A binder for the GpW protein of Alphaproteobacteria had to cover a chemically mixed, largely helical surface, where leucine, isoleucine, alanine and tyrosine lay among polar and charged side chains. Covering nonpolar groups releases ordered water, but burying a polar group is costly unless it finds a new partner, and the design had to reconcile the two.

The target sequence was: MTLIELKARHSALLAARYSGTRSVSYDGKSVTYGSDAEMAAAIADIERRIAAMERGPGRIFRPHAVKDL

The starting design, a minibinder of 92 residues, was: SSIRRVIKLVYSAFQNPLTVMAPRFPPKEFDEIEKEMKKAEKLDSPKELIKVFEKILKLVEKLAEKSKGKAKELFENEEDLLKEAIKYLKSQ

Predicted structure:
């Protein structure tokens, strides 16, 4: 369910940005971004979260996970 | 229910793209997608919903084939959403 929700939000943000608007309506909610840069940052964050969920918790390759004791 | 949540998420993910893309790409696929989404909103059965979402997926695949650049990226993301939704429904 969470992955479906992230993909739905991603799709709505991409559509809004493609059309040149900064207002996104999704899941009965409306969000207005202050700039295209803020929308791009939101899209990048969603893309990172989707990629993390598709890899799964047991496949972390980031350097911050290296220092386990 | 979780099924109704999935229907609402898919519906909302298509609502904006259909509104903003249809004037630029007025193919019959947009009309059929809108019709099938309205049908899905009224359904509660996973088996019936799978049939509707699979039909929508084929229509979105046709739109992606006709598209380039960012429009194609958008339709491919819609394909991914539909595939994940169908996978969920098949597990129900």

All structures and effects on binding described here came from computational prediction, and none was measured in the laboratory.

The starting design met the target through helices 1 and 4. From helix 1, R5 paired with target E5 and D27, L9 lay among target I4, E5, A8 and Y26, and V20 and M21 reached target S19 and Y18, respectively. Helix 4 followed the target's first helix from Y18 to L3, with binder L74 against target A15, E78 hydrogen-bonded to target S11, and L81 against target I4, K7 and A8. Each mutant carried one mutation in the binder and was compared with the parent, the best design up to that point.

The mutation E84→F replaced a helix 4 glutamate that rested against target L3 and I4 and formed a salt bridge with target K7. The mutant ranked worse. The phenylalanine touched all three residues but could not form the ion pair, and binder Y88 lost contact with target I4. The large ring may have crowded this end of the interface.

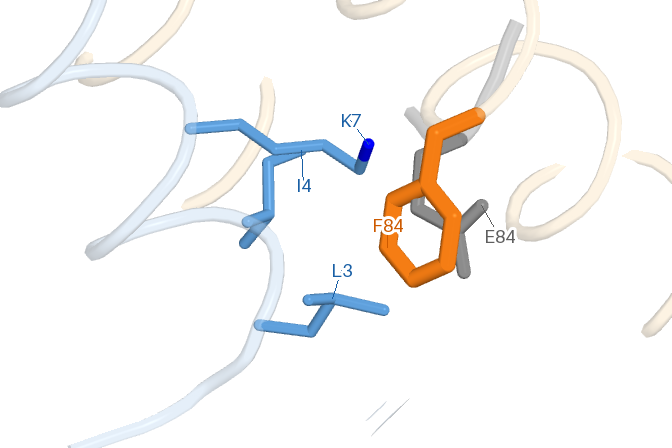
E84→F beside target L3, I4 and K7, with the old side chain in gray, the new one in orange and target residues in blue. The close-ups each come from a single predicted structure, whose polar contacts are dashed; a bond that most other predictions lack is treated as absent in the text.

In helix 1, R5→F removed the arginine that bridged to target E5 and D27. The modelled interface deteriorated. The phenylalanine could not be placed with confidence, so its contacts were unknown. An uncharged ring offers little to carboxylates, and the loss of charge pairing was the likely cause.

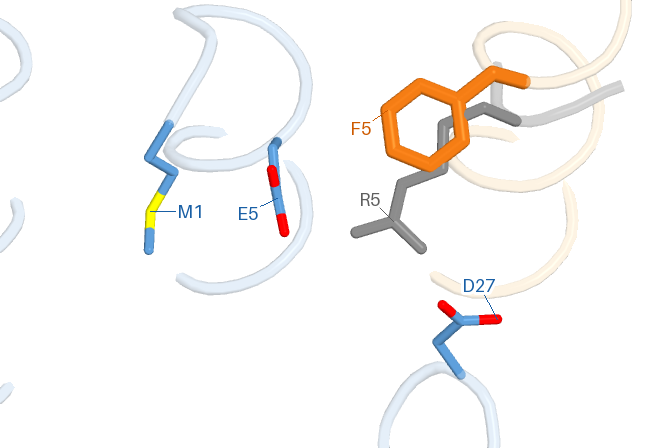
R5→F with target M1, E5 and D27.

K70→E reversed the charge of a helix 4 residue lying against target Y18. Predicted binding was essentially unchanged. The glutamate lay against the same tyrosine, suggesting that the contact depended on the methylene groups common to both side chains more than on their charge.

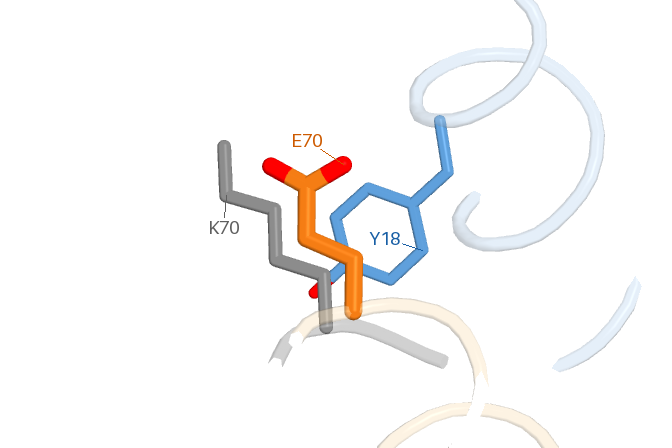
K70→E next to target Y18.

The binder loop residue R24, which had no consistent contact with the target, was exchanged in the mutant R24→N. The two designs ranked about equally. The asparagine grazed target Y18, and binder N77 gained a hydrogen bond to target H10, but neither addition appeared to count for much.

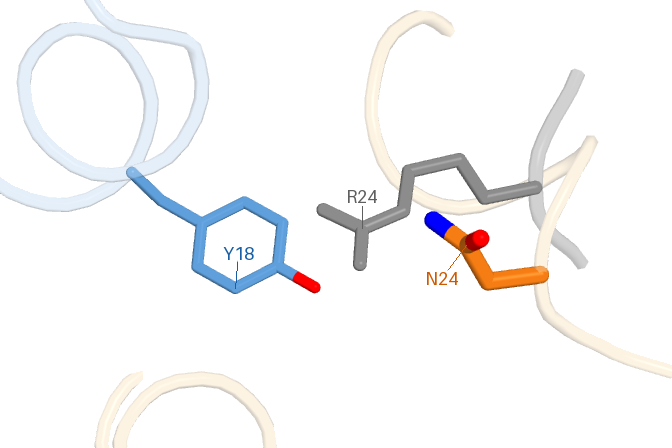
R24→N near target Y18.

A13→L enlarged a helix 1 side chain that sat against target A8. By the score, the mutant was comparable to the parent. The leucine only brushed target S11. Binder L18 and E73 gained contacts with target A15 and Y18, respectively, while binder S12 lost target Y26 and the D27 backbone, and binder P17 lost target A15. These gains and losses may have cancelled.

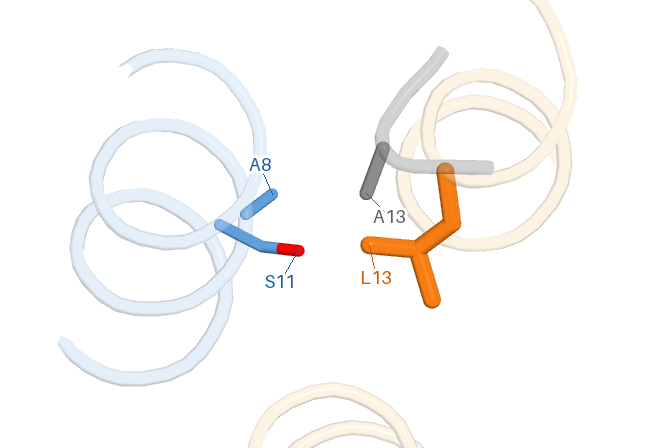
A13→L with target A8 and S11.

With E84→A, the glutamate that touched target L3 and I4 and paired with target K7 was cut back to a methyl group. The mutation was computed to be neutral. The alanine retained only a contact with K7, and binder S12 lost target Y26. The salt bridge was thus apparently dispensable, which pointed to bulk as the trouble with phenylalanine here.

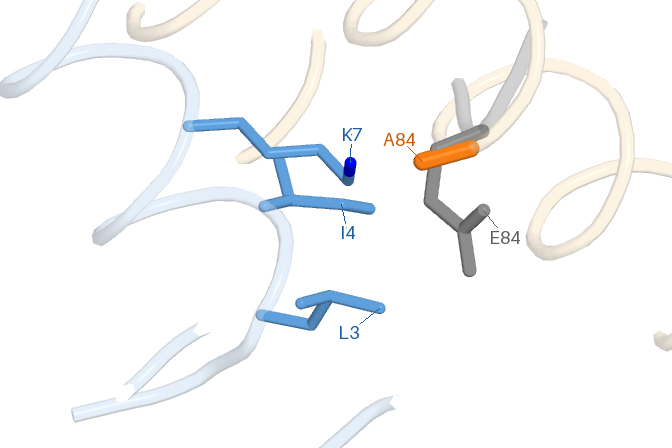
E84→A with target L3, I4 and K7.

E73→R altered a helix 4 glutamate that had no stable partner on the target. The modelled interface improved, and the mutant became the parent. The arginine lay along target L14, hydrogen-bonded to target Y18 and formed a salt bridge with target E47. Its long aliphatic stem and cationic tip probably suited a patch where nonpolar surface adjoined an acid. The gain came even though binder S12 lost its contacts with target Y26 and the D27 backbone.

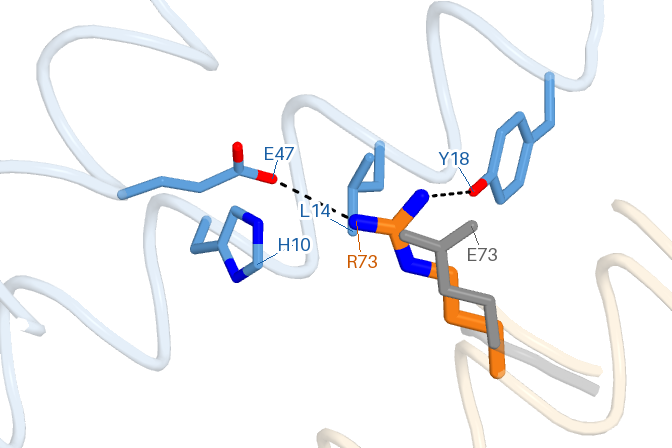
E73→R among target H10, L14, Y18 and E47.

At the start of helix 1, S2→P replaced a serine that made no lasting contact with the target. The ranking hardly moved. The proline also stayed clear of the target, and was presumably tolerated because the first turn of a helix does not need the amide hydrogen that proline lacks.

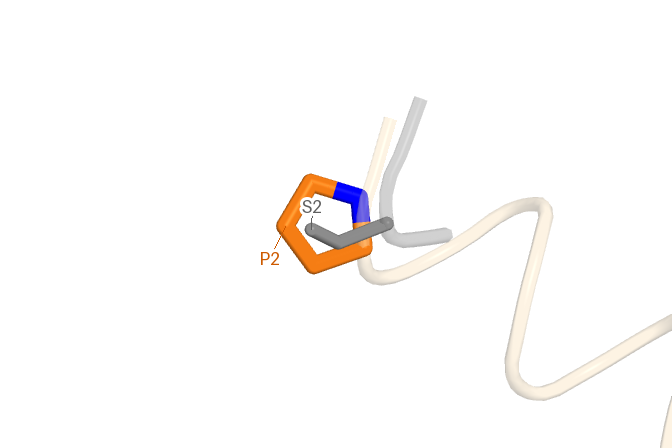
S2→P, with no target residue close enough to be drawn.

L74→I substituted an isomer for the helix 4 leucine, which in this parent touched target L14, A15 and Y18. The mutant was inferior by the score. The isoleucine kept L14 and Y18 but lost A15, although binder M21 and A71 picked up contacts with Y18. Branching at the β-carbon brings bulk closer to the backbone, and probably fitted this patch less well despite similar hydrophobicity.

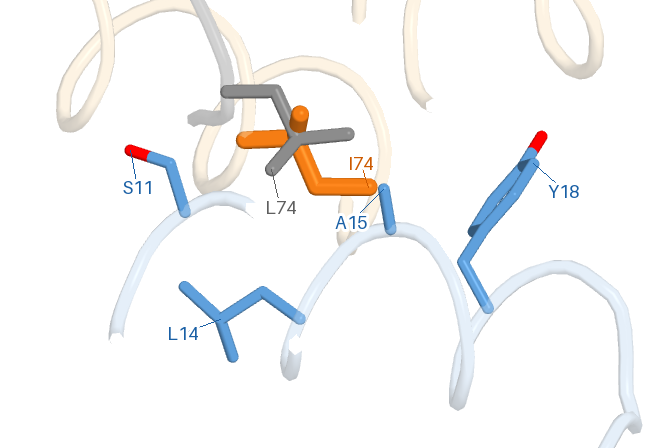
L74→I with target S11, L14, A15 and Y18.

E84→F was also made in the R73 parent, where the glutamate touched target L3 and I4 without bridging to target K7. Predicted binding was reduced. The ring contacted all three, and binder Y88 again lost target I4. Binder N77 gained target L14, while binder D80 paired with K7 but came near the like charge of target E54. Since E84 had no salt bridge to lose this time, crowding remained the likelier explanation.

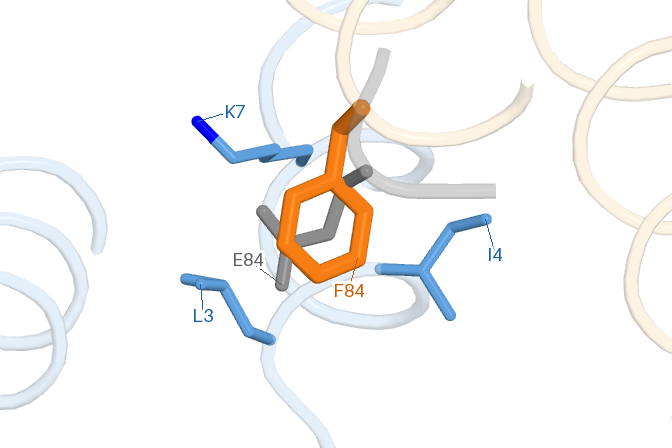
E84→F in the R73 parent, with target L3, I4 and K7.

D80→S removed a helix 4 carboxylate that made only glancing contact with target K7. The mutation was computed to be favorable and was carried forward. The serine hydrogen-bonded to K7. A neutral hydroxyl could plausibly engage the lysine at a lower desolvation cost, and without bringing negative charge toward target E54.

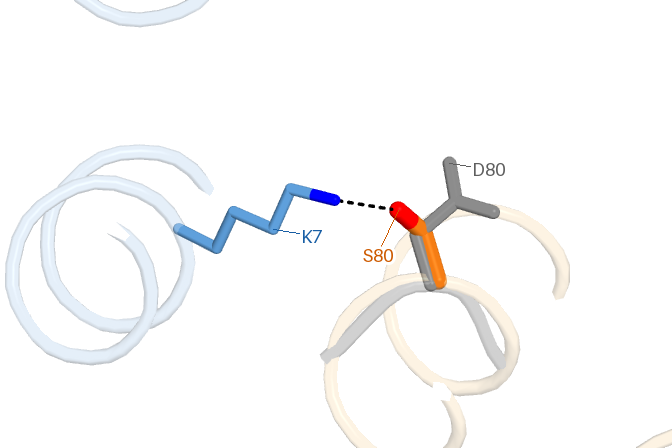
D80→S beside target K7.

One turn away on the same helix, N77→S shortened a residue that skimmed target H10 and L14. This mutant ranked better and replaced the parent. The serine hydrogen-bonded to target H10 and S11. Contacts in helix 1 also shifted: S12, A13 and P17 regained the target's D27 backbone, A8 and A15, respectively, while R5 lost its packing against target E5, V6 lost target I4, and N16 lost a hydrogen bond to target S11. The smaller side chain may have let the helices settle together more comfortably.

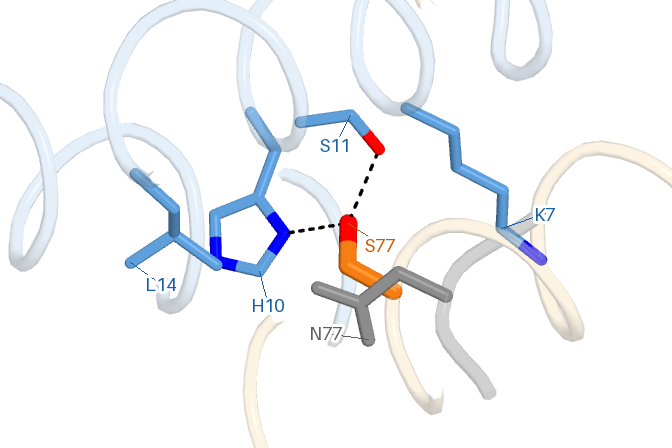
N77→S with target K7, H10, S11 and L14.

P17→T replaced a proline within helix 1 that rested on target A15. The mutant was superior by the score and was adopted as the parent. The threonine only lightly touched target S11 and A15. Binder L74 gained contact with target L14 and binder E78 a hydrogen bond to target S11, whereas binder A13 lost target A8 and binder S77 lost its hydrogen bonds to target H10 and S11. The contacts did not clearly explain the result, though restoring a backbone amide hydrogen may have relaxed the helix.

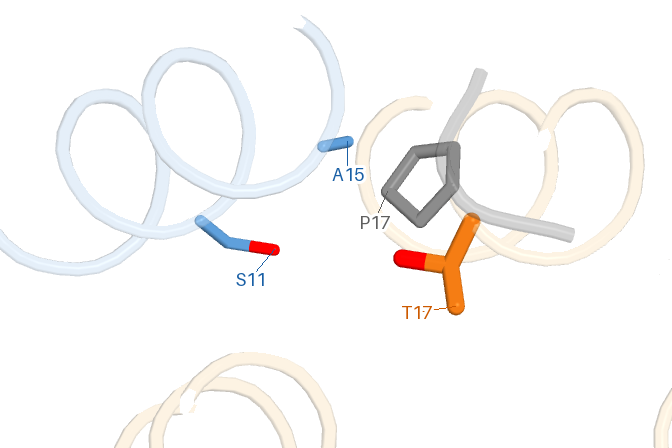
P17→T near target S11 and A15.

In helix 3, E61→K reversed a charge that had no regular contact with the target. The mutant ranked level with the parent. The lysine found no partner on the target either, and was probably too remote for its charge to matter.

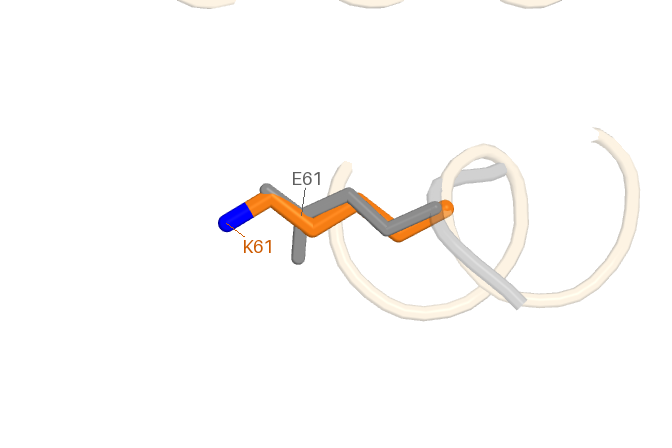
E61→K, with no target residue near enough to be shown.

Y88→W enlarged the aromatic residue of helix 4 that covered target I4. The modelled interface was neither better nor worse. The tryptophan covered the same isoleucine, and binder E84 gained a contact with target K7. Either ring seemed sufficient for this nonpolar patch.

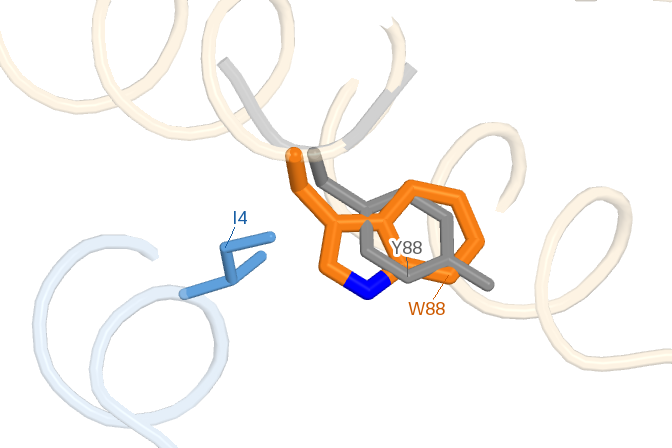
Y88→W against target I4.

A71→P changed a helix 4 alanine at the fringe of target Y18. Predicted binding stayed about the same. The proline made fuller contact with the tyrosine, and its position near the beginning of the helix may have spared it the usual structural penalty.

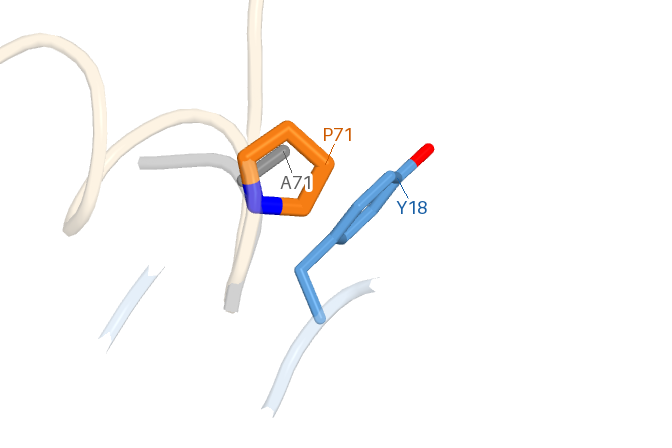
A71→P beside target Y18.

The same alanine, in marginal contact with target Y18, was lengthened by A71→Q. This mutation was computed to have little effect. The glutamine lay against the tyrosine, and binder V6 and L9 gained contacts with target I4. As with proline, additional contact at this edge seemed to be worth little.

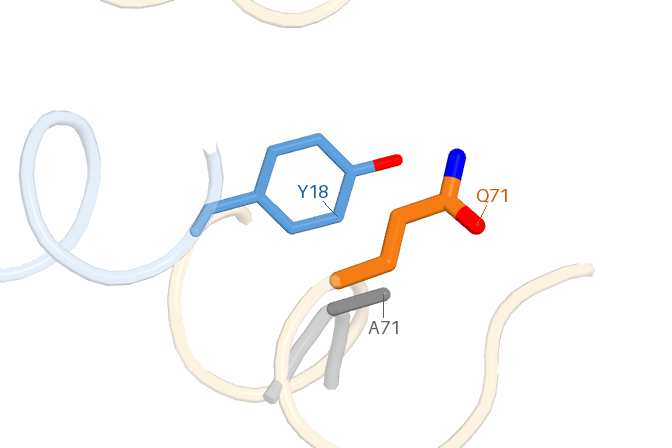
A71→Q beside target Y18.

R4→Q neutralized a helix 1 arginine that did not reliably reach the target. The score did not meaningfully separate mutant from parent. The glutamine likewise stayed out of the interface, although binder V6 gained target I4. Unlike that of the adjacent binder R5, this charge appeared unimportant.

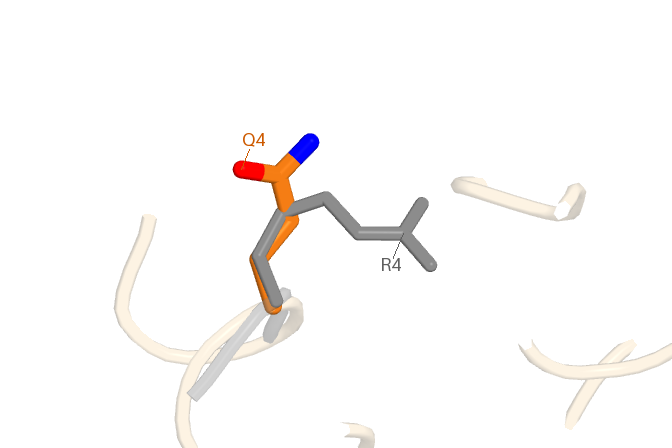
R4→Q, with no target residue within drawing range.

The best design overall carried E73→R, D80→S, N77→S and P17→T. It ranked far better than the starting design, and its interface was predicted with confidence.

Its sequence was: SSIRRVIKLVYSAFQNTLTVMAPRFPPKEFDEIEKEMKKAEKLDSPKELIKVFEKILKLVEKLAEKSKGKAKRLFESEESLLKEAIKYLKSQ

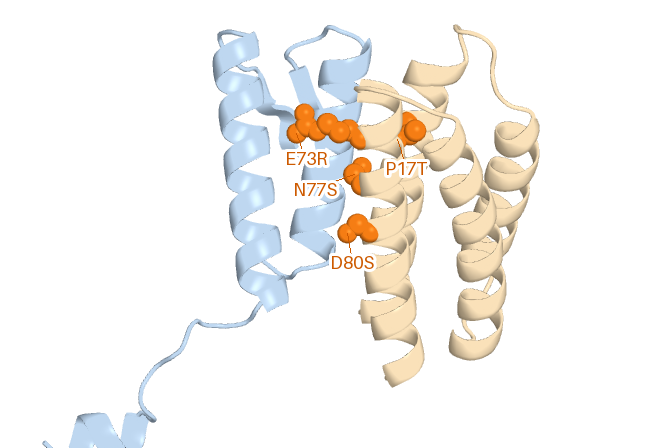
The whole final complex, with the target in pale blue, the binder in pale orange and the side chains that differ from the start as orange spheres.

Taken together, the predictions favored a binder that met the target's first helix with well-fitted nonpolar side chains and placed arginines at the flanking acids. Binder R5 paired with target E5 and D27, while binder R73 lay over target L14 and paired with target E47, despite the nearby positive charge of target R17. Between them, binder position 74 preferred leucine to isoleucine against target L14 and A15, and position 88 accepted tyrosine or tryptophan over target I4. Binder L9 and L81 around target A8, V20 and M21 at target Y18, and E78 at target S11 completed the interface, although their importance was never tested by mutation.

Small, neutral serines were favored at binder positions 77 and 80, facing target S11 and K7, and threonine was preferred to proline at position 17. The substitutions to avoid, according to the predictions, were an uncharged ring in place of binder R5, a β-branched isoleucine at position 74, and a bulky phenylalanine at position 84, where glutamate and alanine served about equally. Extra contact at the rim of target Y18 and changes of charge away from the interface offered no predicted advantage.